The starting design is a 123-residue nanobody that sits against the strands and a short helix of its target, a DUF2188 domain-containing protein from Erythrobacteraceae. All structures and binding effects here are computed predictions, not laboratory measurements.

Target: MIEYRFLTPRRRGKWYSTLGQAQAAANRIGAGFLDPGGTFVPYRGTVLEMREKTRPGIETEAPASGASA

Starting design: QLQLVESGGGLVQPGGSLRLSCEASGFISRYDLMGWYRQAPGKQRELVAFIYSPGSINYADSVKGRFTISRDNAKNTVYLQMNSLRPEDTAIYYCAKISPRPGSGPLSDYNYWGKGTPVTVSS

Co-folded model of the target and the binder:
């Protein structure tokens, strides 16, 4: 299982199990913004950190082909 | 519709190098998380390297110092330079894109994978 957090020069985000949760948290602390299409746009100096948890056997479910129509 | 197409895999001797490419056929934002998973026979898929625009890069501990991920946004292409290859690097390498679900809380992200490109490291 992979976890995600955003870091800024002043703050370290918490670890989240989805990129979406990490982005929402980063947005809440002002590390970036959501554009009109809902894409998280980090400010300069905001970086993403990832780590792998020691729970092999959990596989990310693949979406159906053509997830956006 | 997004397609991710990997290339550059093959057979290589231990200590050798390969460069994998992943070309996207659809729109890729410069803020998309892109990278590589690998899966060896009989083992679970593992993260290898991911690149987030701009400039955030993460590597699995097992490949740090040997693999380099890079991205060419003008070509919608992600590369994995693999140096000092070992037999334990033998796997099918999958290009991946991770997209968060709009408005989701604890729900899973959308994950997209290519077909994979096999890499064999053997004398």
């Amino acid at each position: 299982m992979i976890e995600y957090r955003f870091l800024t020069p002043r703050r370290r985000g918490k670890w989240y199990s989805t990129l979406g949760q990490a982005q929402a948290a980063a947005n809440r602390i002002g590390a970036g913004f959501l554009d009109p299409g809902g894409t998280f746009v980090p400010y300069r100096g905001t970086v993403l950190e990832m780590r792998e948890k020691t729970r092999p056997g959990i596989e990310t479910e693949a979406p159906a082909s053509g997830a956006s129509a | 519709q997004l397609q991710l197409v990997e290339s550059g895999g093959g057979l290589v001797q231990p200590g050798g190098s390969l460069r994998l490419s992943c070309e996207a056929s659809g729109f890729i934002s410069r803020y998309d998380l892109m990278g590589w998973y690998r899966q060896a026979p009989g083992k679970q898929r593992e993260l290898v390297a991911f690149i987030y625009s701009p400039g955030s890069i993460n590597y699995a501990d097992s490949v740090k110092g040997r693999f380099t991920i890079s991205r060419d946004n003008a070509k919608n292409t992600v590369y994995l330079q693999m140096n000092s290859l070992r037999p334990e690097d033998t796997a099918i390498y999958y290009c991946a894109k991770i997209s968060p679900r709009p408005g989701s809380g604890p729900l899973s992200d959308y994950n997209y994978w290519g077909k994979g490109t096999p890499v064999t490291v053997s004398s």

Numbering runs sequentially along each chain, with no antibody scheme, and residues belong to the binder unless marked as the target's. CDR2 lies along the strand carrying target L48 and M50, while CDR3 meets the helix beginning at target L19. In CDR1, L33 bridges those two areas and Y31 rests near target P42. Framework residues Y37 and L47 cover target I2.

Each trial modifies the incumbent, the best design so far.

## Trial 1: Y52F and N111Y

Problem: Y52 touches target F6 and L48 and hydrogen-bonds to target Q23; N111 has no lasting contact. What is the predicted impact of Y52F with N111Y?

Solution: Positive, and this becomes the incumbent. The binder shifts: F52 loses the hydrogen bond but adds target P42, Y111 grazes target I2 and Y4, and the P106 backbone hydrogen-bonds to target T18. Phenylalanine may suit its nonpolar surroundings better, though either replacement could be responsible.

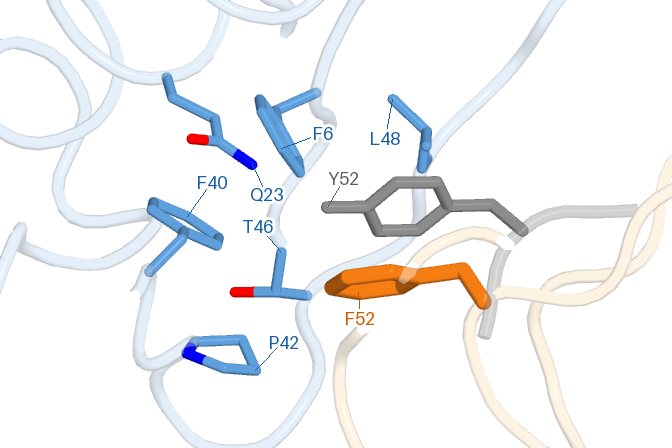
Y52F near target F6, Q23, P42 and L48, with the old side chain gray, the new one orange and target residues blue. Each close-up shows one of several predicted models, with close polar atoms joined by dashes; only those that persist from model to model count as bonds in the text.

## Trial 2: F52Y and I98E

Problem: F52 rests on target F6, P42 and L48, and I98 on target L19. Which way does predicted binding move with F52Y and I98E?

Solution: Sharply downward, with no reliable pose. Tyrosine was accommodated at the start, so suspicion falls on placing a charge against a leucine.

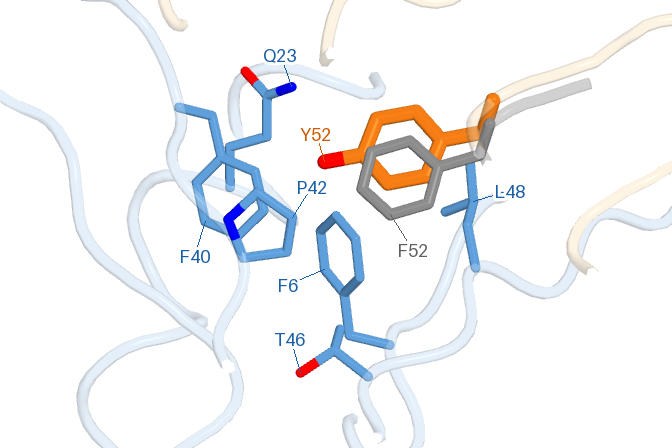
F52Y beside target F6, P42 and L48.

## Trial 3: N58Q and D109N

Problem: N58 hydrogen-bonds to the backbone of target L48 and M50, and D109 to that of target L19 and G20. Do N58Q and D109N leave predicted binding better or worse?

Solution: Far worse, and the binder's placement becomes uncertain. Aspartate suits the exposed backbone NH groups at a helix's start, so neutralizing it may hurt, as may lengthening residue 58.

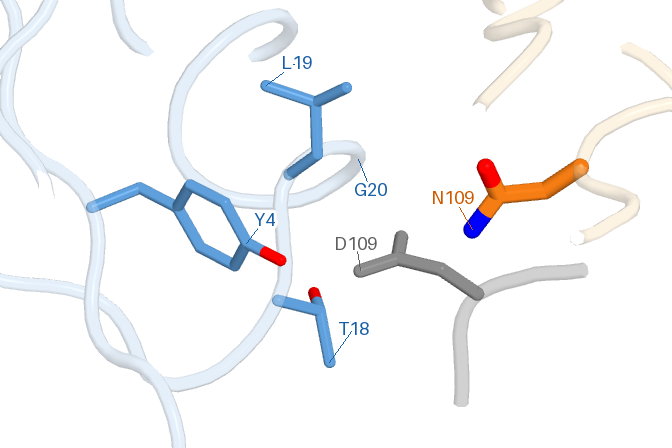
D109N overlaid on the earlier pose, near target T18, L19 and G20.

## Trial 4: F50V and P106A

Problem: F50 contacts target M50; P106 touches target Q21 and bonds through its backbone to target T18. Can F50V with P106A be regarded as beneficial?

Solution: No, the pair is predicted to be very detrimental. No dependable pose emerges. Valine may be too short, or alanine may loosen a loop that proline stiffens.

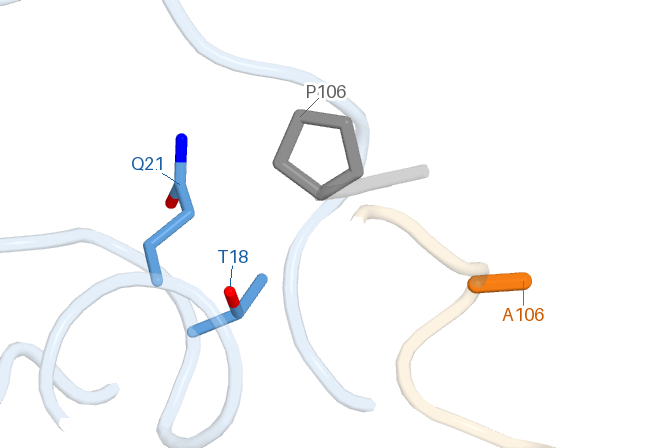
P106A overlaid on the earlier pose, beside target T18 and Q21.

## Trial 5: F52Y and Y111M

Problem: F52 contacts target F6, P42 and L48, while Y111 grazes target I2 and Y4. How would you describe the impact of F52Y with Y111M?

Solution: Strongly negative in the prediction, with no trustworthy pose. Both of the first trial's replacements are lost, so their contributions remain entangled.

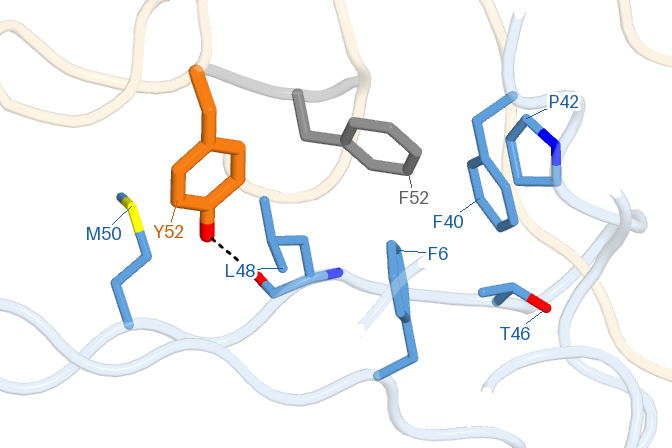
F52Y among target F6, F40, P42 and L48.

## Trial 6: N58Y and D109Q

Problem: N58 bonds to the target's strand backbone and D109 to its helix backbone. In which direction do N58Y and D109Q take binding?

Solution: Predicted binding falls steeply, and the pose is unresolved. Glutamine may fit the helix tip poorly, being longer than aspartate and neutral, or tyrosine may crowd the strand.

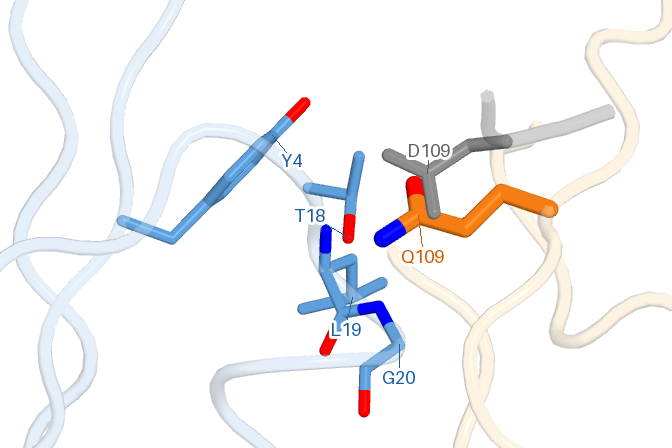
D109Q superimposed on the earlier pose, by target T18, L19 and G20.

## Trial 7: P106Y and D109Y

Problem: P106 meets target T18 and Q21, and D109 meets target T18, L19 and G20. Is binding better or worse with P106Y and D109Y?

Solution: Far worse, by prediction, with no convincing placement. Two bulky rings may be too much where compact residues approach the helix closely.

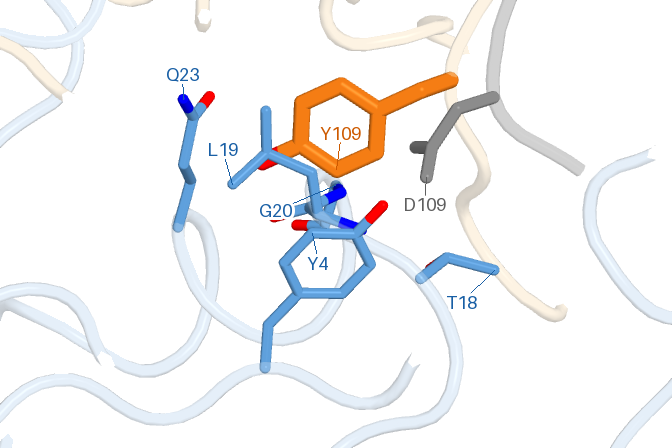
D109Y overlaid on the earlier pose, near target Y4, T18, L19 and G20.

## Trial 8: Y31M and L107Y

Problem: Y31 lies against target V41 and P42; L107 brushes target T18. Do Y31M and L107Y benefit engagement?

Solution: No, they are computed to be detrimental. The binder shifts, M31 contacts target T39 and F40 instead, and Y107 still only brushes target T18. Losing an aromatic ring against the target's proline may be the cost.

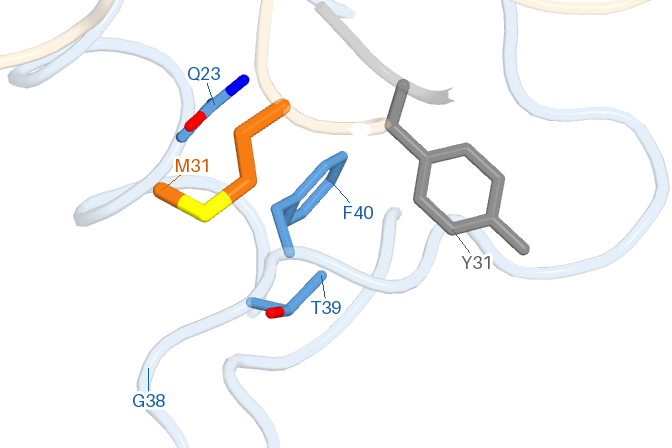
Y31M near target T39 and F40, with the old binder laid onto the new pose.

## Trial 9: Y31F and P100K

Problem: Y31 touches target V41 and P42, and P100 touches target L19 and G20. What impact should Y31F with P100K have?

Solution: A strongly negative one is predicted, without a reliable pose. Phenylalanine keeps the ring, so a long, charged lysine against the helix seems the likelier cause.

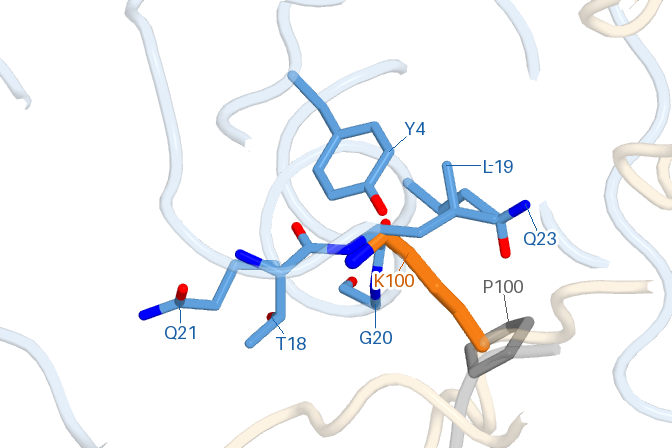
P100K superimposed on the earlier pose, beside target L19, G20 and Q23.

## Trial 10: S53T and R101S

Problem: Neither S53 nor R101 touches the target consistently. Which way, if any, does binding move with S53T and R101S?

Solution: Upward: predicted binding improves, giving a new incumbent. The pose shifts and T53 just reaches target P42, while S101 makes no lasting contact. These contacts do not explain the gain.

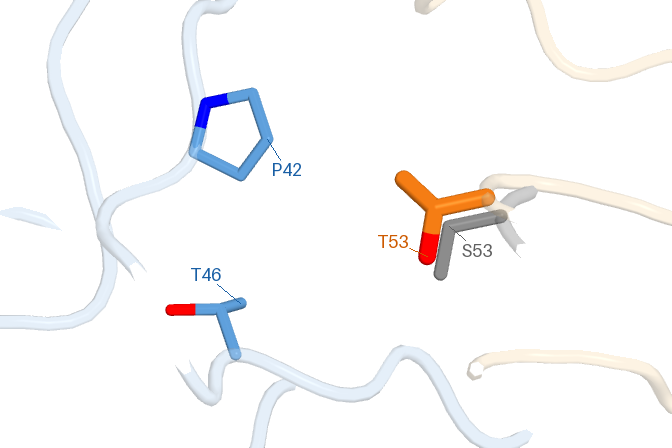
S53T near target P42 and T46.

## Trial 11: F52I and T53N

Problem: F52 now nestles among target F6, F40, P42 and L48, and T53 grazes target P42. Do F52I and T53N leave binding better or worse?

Solution: Much worse in the prediction, with the placement uncertain. Isoleucine is hydrophobic but may not fill the space as a flat ring does; T53N could also contribute.

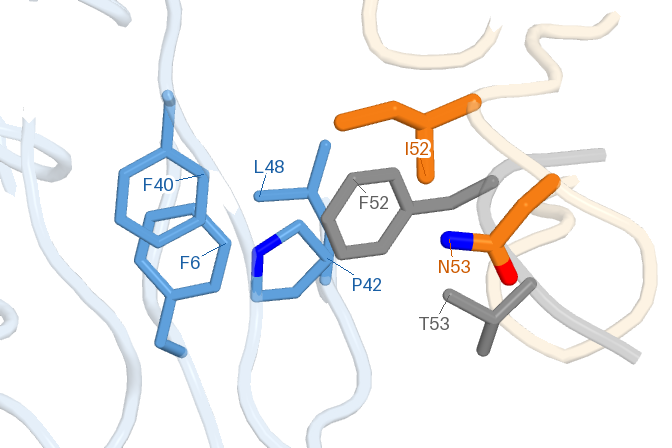
F52I and T53N beside target F6, F40, P42 and L48.

## Trial 12: F52Y and P100L

Problem: F52 contacts target F6, F40, P42 and L48; P100 contacts target L19 and G20. Is F52Y with P100L beneficial?

Solution: No, it is predicted to be highly detrimental. Y52 loses target F40, and L100 touches target G20 and L34. New packing by F50, S56 and I98 does not compensate. The hydroxyl may suit the nonpolar patch poorly, though its effect is not isolated.

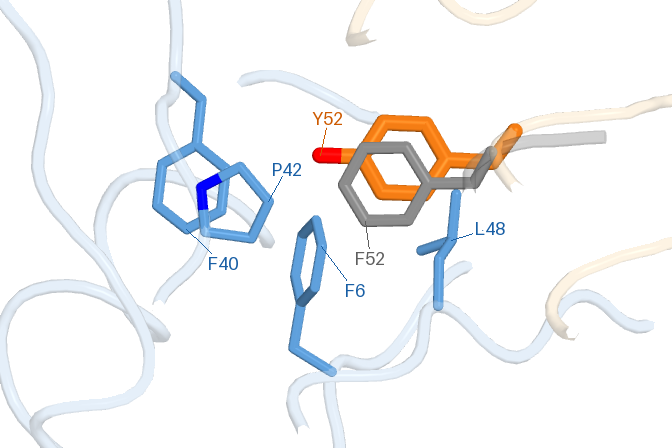
F52Y against target F6, F40, P42 and L48.

## Trial 13: S29F and L107N

Problem: S29 skims target T39, and L107 skims target T18. How would you describe the impact of S29F with L107N?

Solution: Negative, as modelled. F29 settles on target T39 and N107 grazes target T18 and Q21, but N58 loses its backbone hydrogen bonds. The new packing may come at the expense of CDR2's fit.

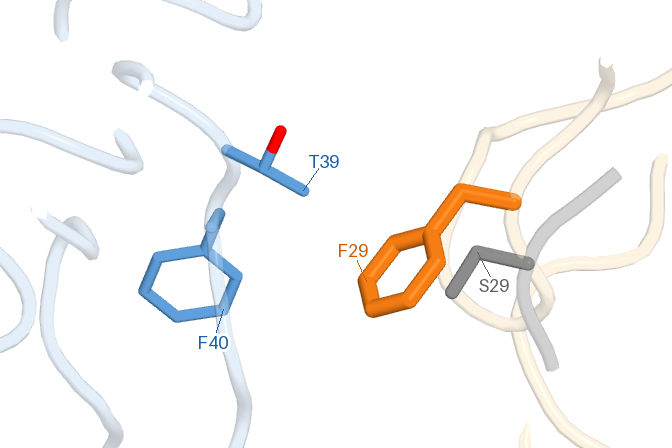
S29F beside target T39 and F40.

## Trial 14: S29G and P100I

Problem: S29 lightly touches target T39, while P100 sits on target L19 and G20. In which direction, if any, do S29G and P100I move binding?

Solution: Neither: predicted binding is about equal, and the incumbent stays. G29 loses contact, and I100 only skims the helix. D109 trades its hydrogen bond to target G20 for one to target Y4, so gains and losses may cancel.

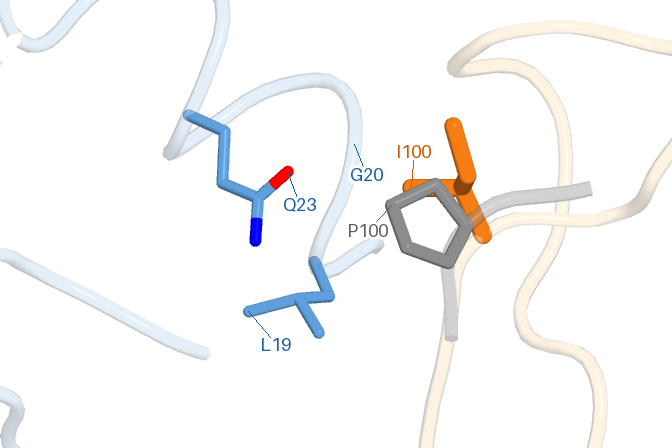
P100I near target L19, G20 and Q23.

## Trial 15: S29T and F52P

Problem: S29 brushes target T39, and F52 occupies the patch around target F6. Is binding better or worse after S29T and F52P?

Solution: Far worse is the prediction, with no dependable pose. Proline is the likelier culprit, since it removes the aromatic ring and constrains the CDR2 backbone.

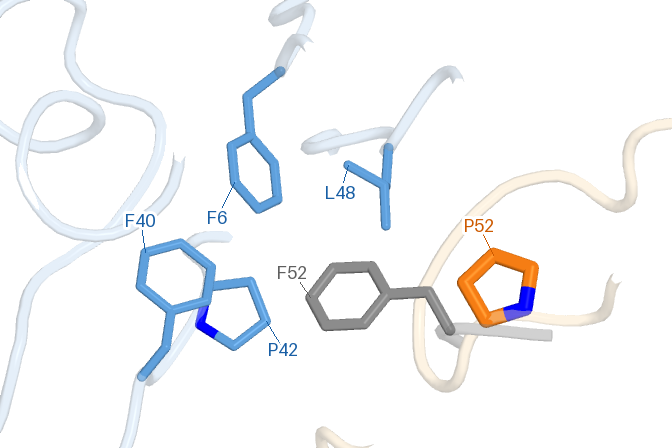
F52P among target F6, F40, P42 and L48.

## Trial 16: F50L and N58V

Problem: F50 touches target M50. N58 lies against target E49 and M50 and hydrogen-bonds to that strand's backbone. Can F50L with N58V be considered beneficial?

Solution: Yes, a benefit is predicted, and this becomes the incumbent. L50 reaches target I2 as well as M50, while V58 gives up the hydrogen bonds but still touches target M50. L47 gains target E52, and S56 packs against target L48 as L33 leaves it. A better nonpolar fit may outweigh the lost bonds.

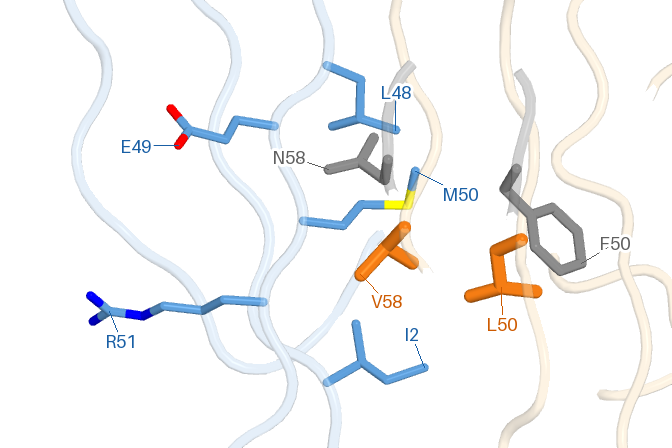
N58V and F50L near target I2, L48, E49 and M50.

## Trial 17: L50P and L107A

Problem: L50 contacts target I2 and M50; L107 grazes target T18 and Q21. What is the expected impact of L50P with L107A?

Solution: Strongly negative. The binder shifts, P50 retains only target M50, A107 has no lasting contact, and L47 loses target E52. Proline probably lacks leucine's reach and may distort the binder's strand.

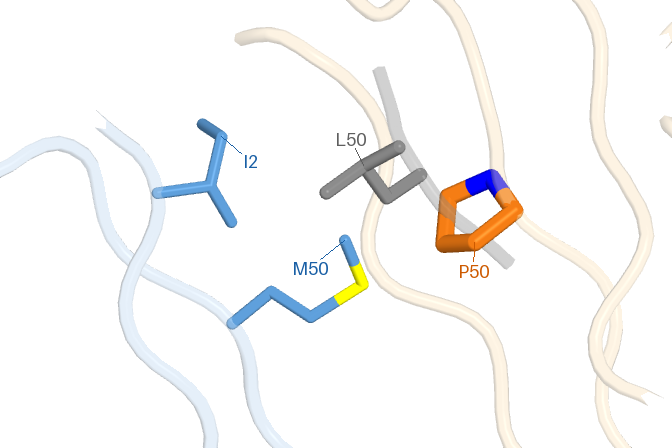
L50P beside target I2 and M50.

## Trial 18: L33K and L50F

Problem: L33 sits among target Y4, L19 and M50, and L50 touches target I2 and M50. Which way does binding go with L33K and L50F?

Solution: Steeply downward in the prediction, leaving no reliable pose. Earlier incumbents carry F50, so burying lysine's charge is the more plausible cause.

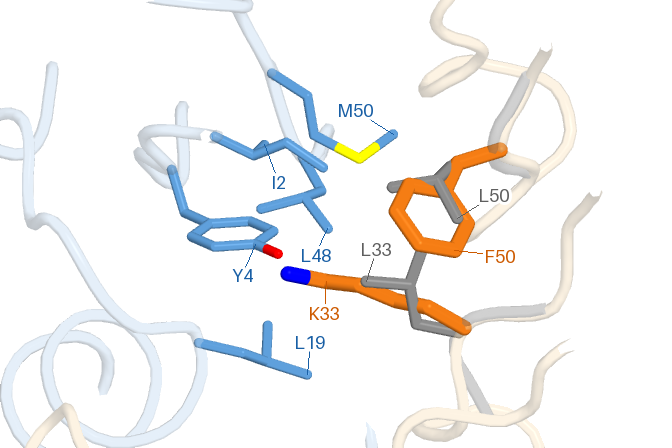
L33K and L50F overlaid on the earlier pose, near target I2, Y4, L19 and M50.

## What this target wants

The best design comes from trial 16 and carries F50L, Y52F, S53T, N58V, R101S and N111Y. It is predicted to bind far better than the start, with moderate confidence in its interface.

Final design: QLQLVESGGGLVQPGGSLRLSCEASGFISRYDLMGWYRQAPGKQRELVALIFTPGSIVYADSVKGRFTISRDNAKNTVYLQMNSLRPEDTAIYYCAKISPSPGSGPLSDYYYWGKGTPVTVSS

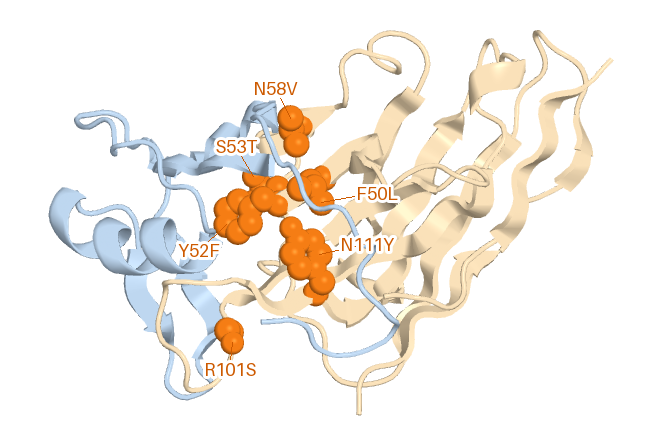
The final complex, with the target pale blue, the binder pale orange and side chains that differ from the start as orange spheres.

Every trial pairs two replacements, so preferences at single positions are inferences. The predictions favor a nonpolar center: phenylalanine at 52 against target F6, P42 and L48, with leucines at 33 and 50 and valine at 58 around target M50. Y31 and L47 flank this center, and S56 hydrogen-bonds to the backbone of target L48. At the helix, they favor aspartate at 109 for the backbone of target L19 and G20, with prolines at 100 and 106, although isoleucine at 100 is tolerated alongside S29G.

The predictions argue against charges at 33, 98 and 100, proline at 50 or 52, valine at 50, and giving up Y31, F52 or D109. Along the target's strands, they suggest that a well-fitting nonpolar side chain can be worth more than a hydrogen bond.